Interviewer: This site on an Rrf2 family transcriptional regulator mixes greasy side chains with charged and polar ones. A binder has to cover the first kind without stranding the others away from water. How does a nanobody manage that?

The target sequence is: MPVIFSRAGEYAIRGLIEMARHPEQKNWKIQDLAERTNAPAPYLAKTFQTLVRSQMLNSIKGRGGGFSFAVPSKNISLMDIVNIIDVPRLSRSCALGCPECDNSNECPIHEKWGPIRDMIIHTLSKPLDEFTH

The starting nanobody is: QVQLQESGGGLVQAGGSLRLSCAASGNPFILPNAGWYRQAPGKEREFVAAIYYNGNTDYADSVKGRFTISRDNAKNTVYLQMNSLKPEDTAVYYCASLFSDYWGQGTQVTVSS

Modelled complex:
Amino acid sequence: MPVIFSRAGEYAIRGLIEMARHPEQKNWKIQDLAERTNAPAPYLAKTFQTLVRSQMLNSIKGRGGGFSFAVPSKNISLMDIVNIIDVPRLSRSCALGCPECDNSNECPIHEKWGPIRDMIIHTLSKPLDEFTH
Amino acid sequence: QVQLQESGGGLVQAGGSLRLSCAASGNPFILPNAGWYRQAPGKEREFVAAIYYNGNTDYADSVKGRFTISRDNAKNTVYLQMNSLKPEDTAVYYCASLFSDYWGQGTQVTVSS
Repeated sequence: MPVIFSRAGEYAIRGLIEMARHPEQKNWKIQDLAERTNAPAPYLAKTFQTLVRSQMLNSIKGRGGGFSFAVPSKNISLMDIVNIIDVPRLSRSCALGCPECDNSNECPIHEKWGPIRDMIIHTLSKPLDEFTH
Repeated sequence: QVQLQESGGGLVQAGGSLRLSCAASGNPFILPNAGWYRQAPGKEREFVAAIYYNGNTDYADSVKGRFTISRDNAKNTVYLQMNSLKPEDTAVYYCASLFSDYWGQGTQVTVSS
């Protein structure tokens, strides 16, 4: 079934929202996050390493190691996470995979898809902190 | 294909001003989170300023109050206004897209005494 987020994107978003809910805790072990979010620990760990490579998270090895935000979570949007984790980009793409969703005649559903995509982009452009409730 | 191009560098006297520009081409979302970095000869590249998707900004202590980062989404361009320049600001200035690996080629800024 098609969804807006990949499984990896879903786990990333759930893990990062949990971290943002508890700003008093800077360093997070994957086992703790997996337990709190009901996400498979191996998938969450793999996804979080991708976020470290993109410099959204820091990783600390060894005893007491884990993951922390590399920038304040108030400056991270859901769109930032999606752009790192999921290859398809919603911001300029049509549902039919056209390279750009502007007023060109290259996309036969552009008139109807454009507004829907804009609403999705608007929601995804909100900070992580808005989704901690 | 994503490309970042800096412009606006040059030679200026101490106390002077310059405005750097970073124009992006390709994906219109390559600059929602943008930054300026600089590298002086023989030194490591250092953070200068960032602007995030929500408009929040961050500055290195050494430039706070003198430099201002801004963005024009219509032109897909990020600016660095540099005022009260000092000789220690001499460096190659790089534009970057945060949370990605896209960097410009750099523009030289030289501040003479």

Designer: Every structure and outcome here is a computational prediction, with no assay behind it. Numbering runs sequentially along each chain, not by an antibody scheme. The nanobody starts with Phe29 on target Ile121, Asn33 hydrogen-bonded to target Asp80, its CDR2 loop around target Asn75, and Phe99 on a largely hydrophobic patch.

Interviewer: What does p.Tyr52Arg do in CDR2?

Designer: It scores far below the starting design. Tyr52 rests against target Asn75, whereas the arginine variant has no reliable pose. A flexible, charged chain is probably a poor substitute for that flat ring.

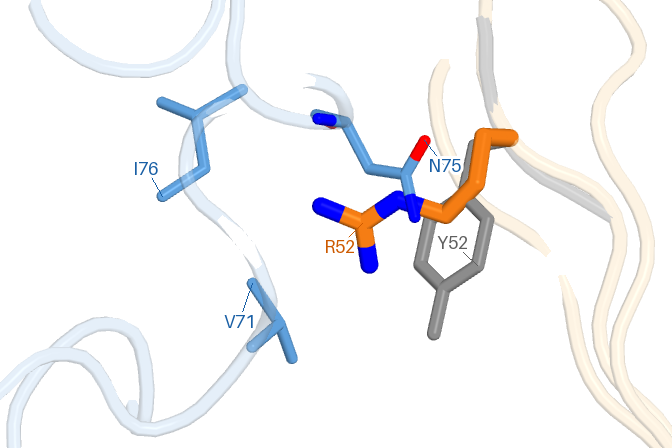
The p.Tyr52Arg variant laid onto the earlier pose near target Val71, Asn75 and Ile76, with the old side chain gray, the new orange and target residues blue. Here and below, any dashes link polar atoms that lie close in one sampled model; the text goes by what most predictions agree on, which may be fewer bonds.

Interviewer: And p.Phe99Ile, in CDR3?

Designer: By the model, it is far less likely to bind. Phe99 touches target Met56, Val71, Asp80 and Ile84, and with isoleucine no dependable placement emerges. Being hydrophobic is apparently not enough.

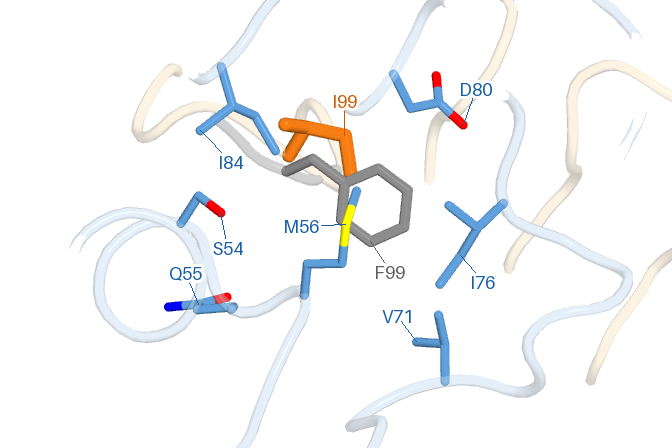
The p.Phe99Ile variant laid onto the earlier pose, near target Met56, Val71, Asp80 and Ile84.

Interviewer: Suppose p.Phe99Met comes with p.Asn56Ser.

Designer: The pair is far inferior by the score, and its pose is uncertain. Methionine lacks the ring's rigid face, while serine may be too short for Asn56's hydrogen bond to target Asn75. Either could be responsible.

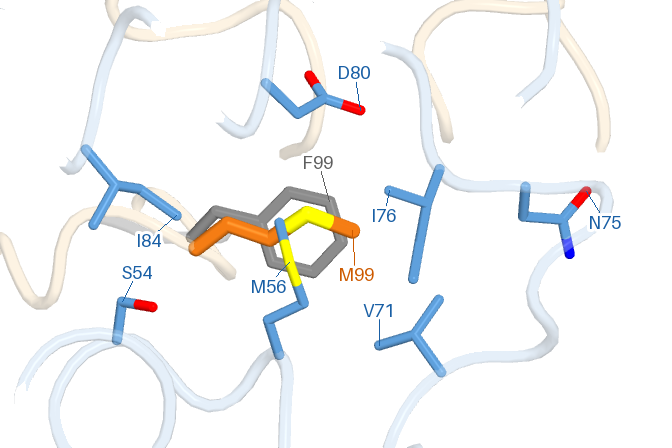
The p.Phe99Met edit beside target Met56, Val71, Asp80 and Ile84.

Interviewer: Histidine has a ring. How does p.Phe99His fare?

Designer: It scores far below the start, without a trustworthy pose. Its ring is smaller and more polar, which presumably suits the target's Met56, Val71 and Ile84 poorly.

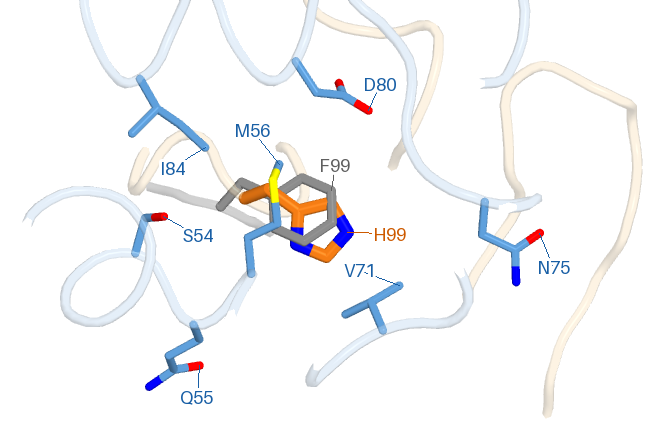
The p.Phe99His edit beside target Met56, Val71, Asp80 and Ile84.

Interviewer: What about p.Phe99Val?

Designer: The model makes it far less likely to bind and cannot place it convincingly. Valine is probably too short to span the patch that phenylalanine covers. The starting design stays in place.

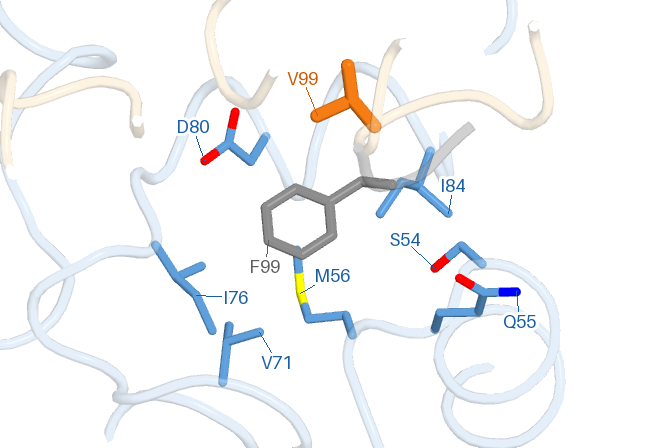
The p.Phe99Val variant laid onto the earlier pose, near target Met56, Val71 and Ile84.

Interviewer: In CDR1, what comes of p.Asn33Ser?

Designer: It scores above the start and becomes the best design so far. Both side chains hydrogen-bond to target Asp80, so the contacts alone don't explain the gain. A compact hydroxyl may meet the carboxylate with less crowding.

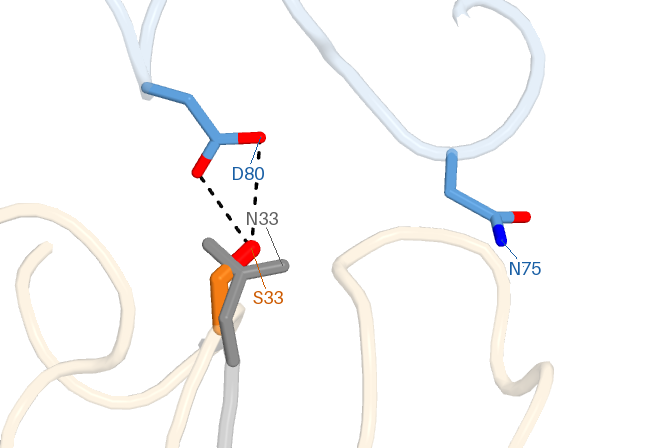
The p.Asn33Ser edit beside target Asn75 and Asp80.

Interviewer: On that background, what do p.Tyr53Ile and p.Asn54Val do in CDR2?

Designer: Together they are superior by the score, and both are carried forward. Tyr53 lies along target Asn75, Ile76, Ser77 and Pro127, and both old residues hydrogen-bond to the target's Lys74 backbone, Asn54 also to Asn75. With those bonds gone, the pose shifts. Ile53 meets target Ser77, Met79 and Ser125, while Val54 covers Asn75, Ser77 and Pro127.

Elsewhere, binder Phe29 gains target Arg117, and binder Ile30 gains Met79 and Ile121. Broader nonpolar packing seems to outweigh the lost bonds, though neither edit can be credited alone.

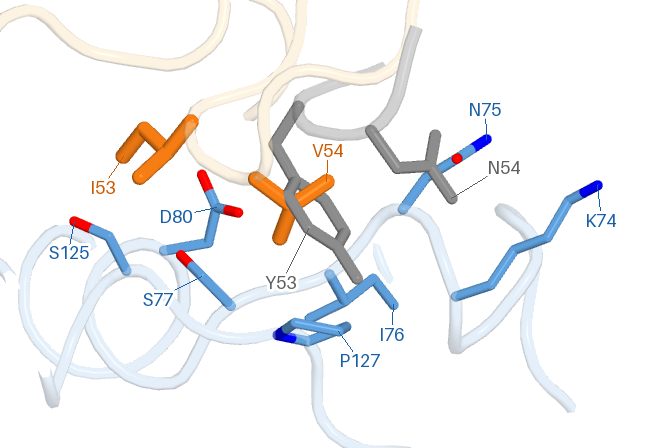
The p.Tyr53Ile and p.Asn54Val edits beside target Lys74, Asn75, Ser77, Ser125 and Pro127.

Interviewer: Back in CDR3, how about p.Ser100Leu?

Designer: It is more likely to bind, by the model, and joins the best design so far. Ser100 has no lasting contact, but leucine reaches target Asn83 and Ile84. That plausibly extends the hydrophobic cover provided by its neighbour, Phe99.

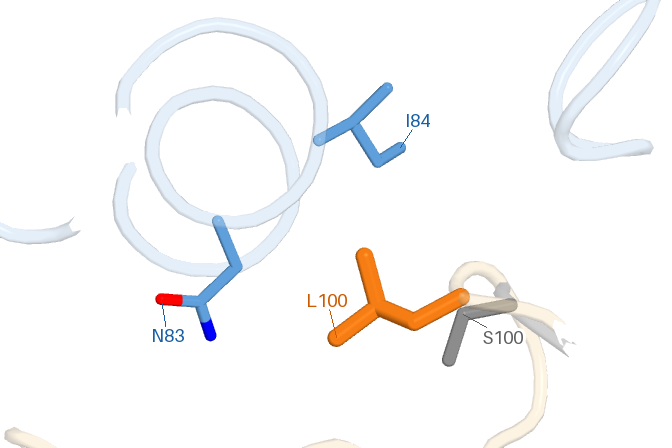
The p.Ser100Leu edit beside target Asn83 and Ile84.

Interviewer: What happens with p.Asn27Glu, in CDR1, plus p.Tyr52Phe?

Designer: The variant scores level with the best design so far, so neither edit is kept. Position 27 stays clear of the target. Phe52 sits against target Val71 and Asn75, as Tyr52 now does, suggesting that the hydroxyl adds little.

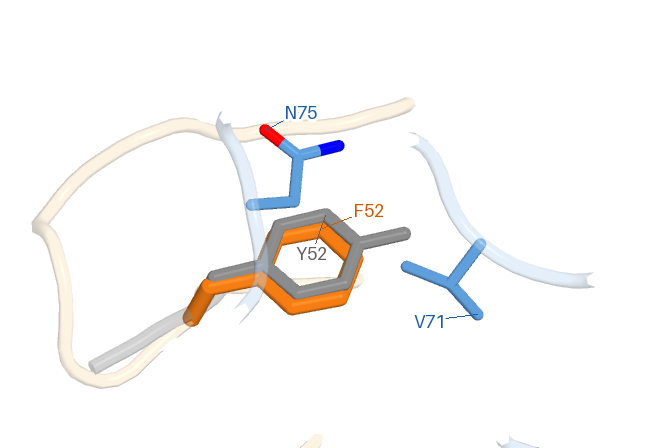
The p.Tyr52Phe edit beside target Val71 and Asn75.

Interviewer: And p.Tyr52Phe paired with p.Phe29Tyr, in CDR1?

Designer: By the score it is about equal, and is not adopted. Position 52 keeps its partners. Tyr29 retains target Arg117 and Ile121, trades Met79 and Leu90 for Ser91 and Arg92, and hydrogen-bonds to Asp118. The polar gain may merely offset the lost hydrophobic packing.

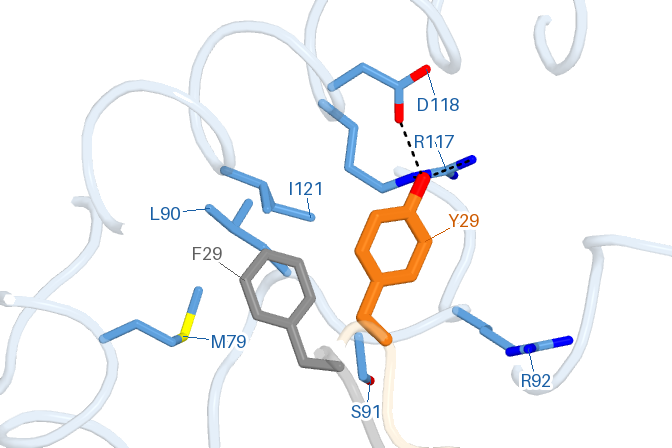
The p.Phe29Tyr edit among target Met79, Leu90, Ser91, Arg92, Arg117, Asp118 and Ile121.

Interviewer: What of p.Tyr52Arg with p.Asp58Gln, both in CDR2?

Designer: That scores far below the best design so far. Arg52 keeps target Asn75 but loses Val71, and Gln58 lacks even Asp58's glancing contact with Asn75. Binder Asn56 also loses its bond to the target's Lys74 backbone. Arginine is the likelier culprit, given its earlier result alone, though the glutamine may contribute.

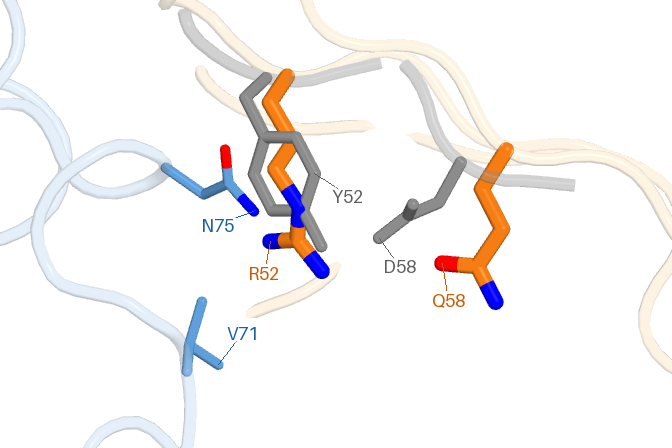
The p.Tyr52Arg and p.Asp58Gln edits near target Val71 and Asn75.

Interviewer: How does p.Phe99Tyr compare?

Designer: It is inferior by the score. The ring still meets target Met56, Val71, Asp80 and Ile84, but loses the Gln55 contact that Phe99 makes in this design. The hydroxyl gains no hydrogen bond, so burying it may carry an unpaid cost.

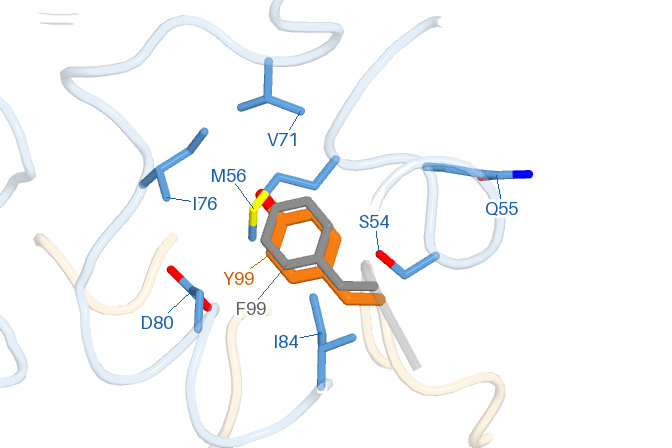
The p.Phe99Tyr edit beside target Gln55, Met56, Val71, Asp80 and Ile84.

Interviewer: And p.Phe29Tyr by itself?

Designer: By the model, it is about as likely to bind, so Phe29 stays. Tyrosine again gives up target Met79 and Leu90, touches Ser91 and bonds to Asp118. An extra hydrogen bond need not be a net gain.

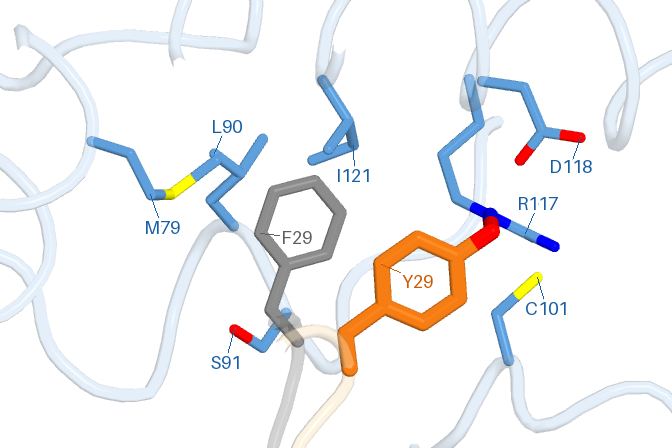
The p.Phe29Tyr edit among target Met79, Leu90, Ser91, Arg117, Asp118 and Ile121.

Interviewer: Take p.Asn56Phe together with p.Leu100Ile.

Designer: This variant is far inferior by the score. Phe56 touches target Lys74 and Asn75 but cannot make asparagine's hydrogen bonds to them. Ile100, branching closer to the backbone, keeps target Asn83 and misses Ile84. Binder Phe29 and Ile30 also slip off target Met79. The blame cannot be divided between the edits.

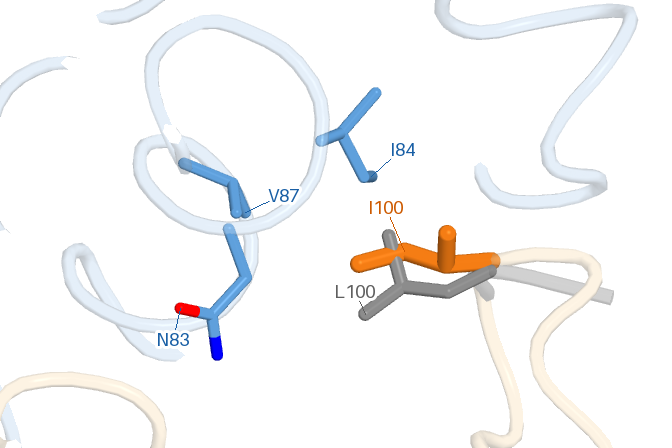
The p.Leu100Ile edit beside target Asn83, Ile84 and Val87.

Interviewer: What does p.Asn27Glu do alone?

Designer: It scores on a par with the best design so far and is left out. Neither side chain holds a contact with the target, so the added charge probably just faces water.

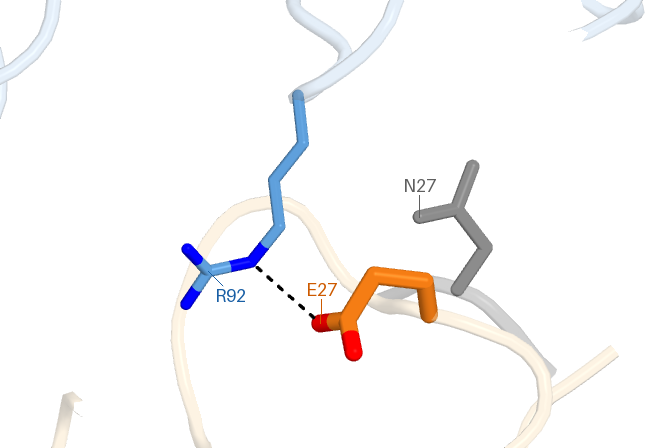
The p.Asn27Glu edit, shown with target Arg92.

Interviewer: How about p.Ser33Leu with p.Phe99Tyr?

Designer: They make binding far less likely, by the model. Leucine only grazes target Asp80, losing serine's hydrogen bond, and Tyr99 again misses Gln55. Binder Ile30 leaves target Met79, and binder Ile53 leaves Ser77. The drop exceeds that for tyrosine alone, so a greasy group beside the carboxylate seems to add its own penalty.

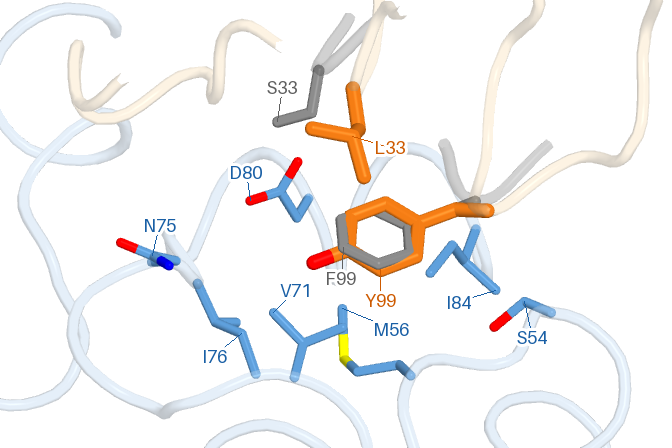
The p.Phe99Tyr and p.Ser33Leu edits near target Met56, Val71, Asn75, Asp80 and Ile84.

Interviewer: What about two CDR1 arginines, p.Pro28Arg and p.Ser33Arg?

Designer: They score far below the best design so far. Pro28 only brushes target Arg92, whereas Arg28 bonds to the Asn83 backbone and lies against Pro88. But Arg33 merely skims target Gln55, Val71 and Asp80, losing serine's bond despite its complementary charge. Binder Phe29 loses target Arg117, and Ile30 loses Met79. Bulk at 33 or the loss of proline's rigidity could each unsettle the loop.

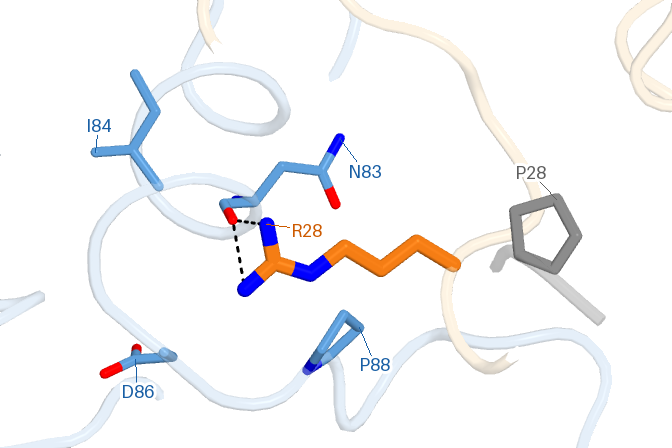
The p.Pro28Arg edit near target Asn83, Ile84, Asp86 and Pro88.

Interviewer: And p.Pro32Leu in CDR1 with p.Ile53Leu?

Designer: By the score, the pair is inferior. Pro32's faint contact with target Asn83 disappears. Leu53 keeps target Met79 and Ser125 but loses Ser77, and binder Ile30 comes off Met79. A looser loop or the altered branching might be the cause.

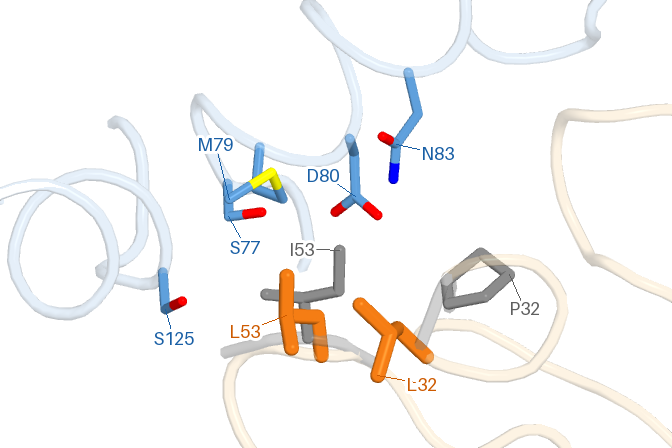
The p.Ile53Leu and p.Pro32Leu edits near target Ser77, Met79, Asn83 and Ser125.

Interviewer: Which design comes out best overall?

Designer: The one carrying p.Asn33Ser, p.Tyr53Ile, p.Asn54Val and p.Ser100Leu. It scores far above the start, although its predicted interface is only moderately confident.

Its sequence is: QVQLQESGGGLVQAGGSLRLSCAASGNPFILPSAGWYRQAPGKEREFVAAIYIVGNTDYADSVKGRFTISRDNAKNTVYLQMNSLKPEDTAVYYCASLFLDYWGQGTQVTVSS

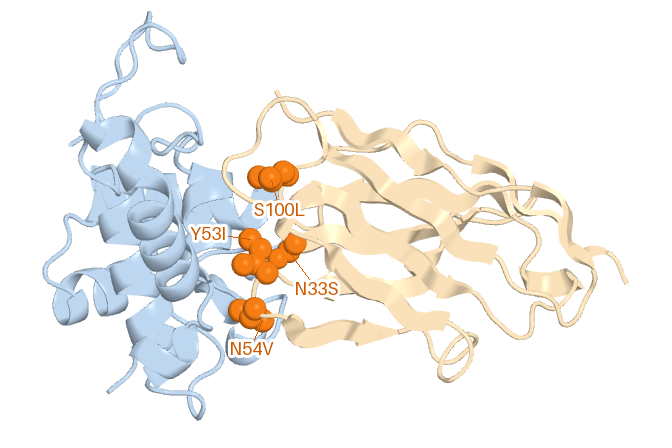
The final complex, with the target pale blue, the binder pale orange and side chains that differ from the start as orange spheres.

Interviewer: So what does this target want from a binder?

Designer: The predictions favor phenylalanine at binder position 99, over target Met56, Val71 and Ile84, with leucine at 100 extending the cover. They favor a small hydrogen-bond donor at 33, facing target Asp80. In CDR2, they favor an aromatic ring at 52, the branched pair Ile53 and Val54 around target Ser77, and Asn56 bonding to target Asn75 and the Lys74 backbone. Binder Phe29 and Ile30 cover target Met79 and Ile121, with tyrosine tolerated at 29, while position 27 seems to matter little.

They argue against aliphatic or more polar replacements at 99, arginine at 52 and bulk at 33. Changes to binder Pro28, Pro32 or Asn56 also deserve caution, though those appear only in paired edits.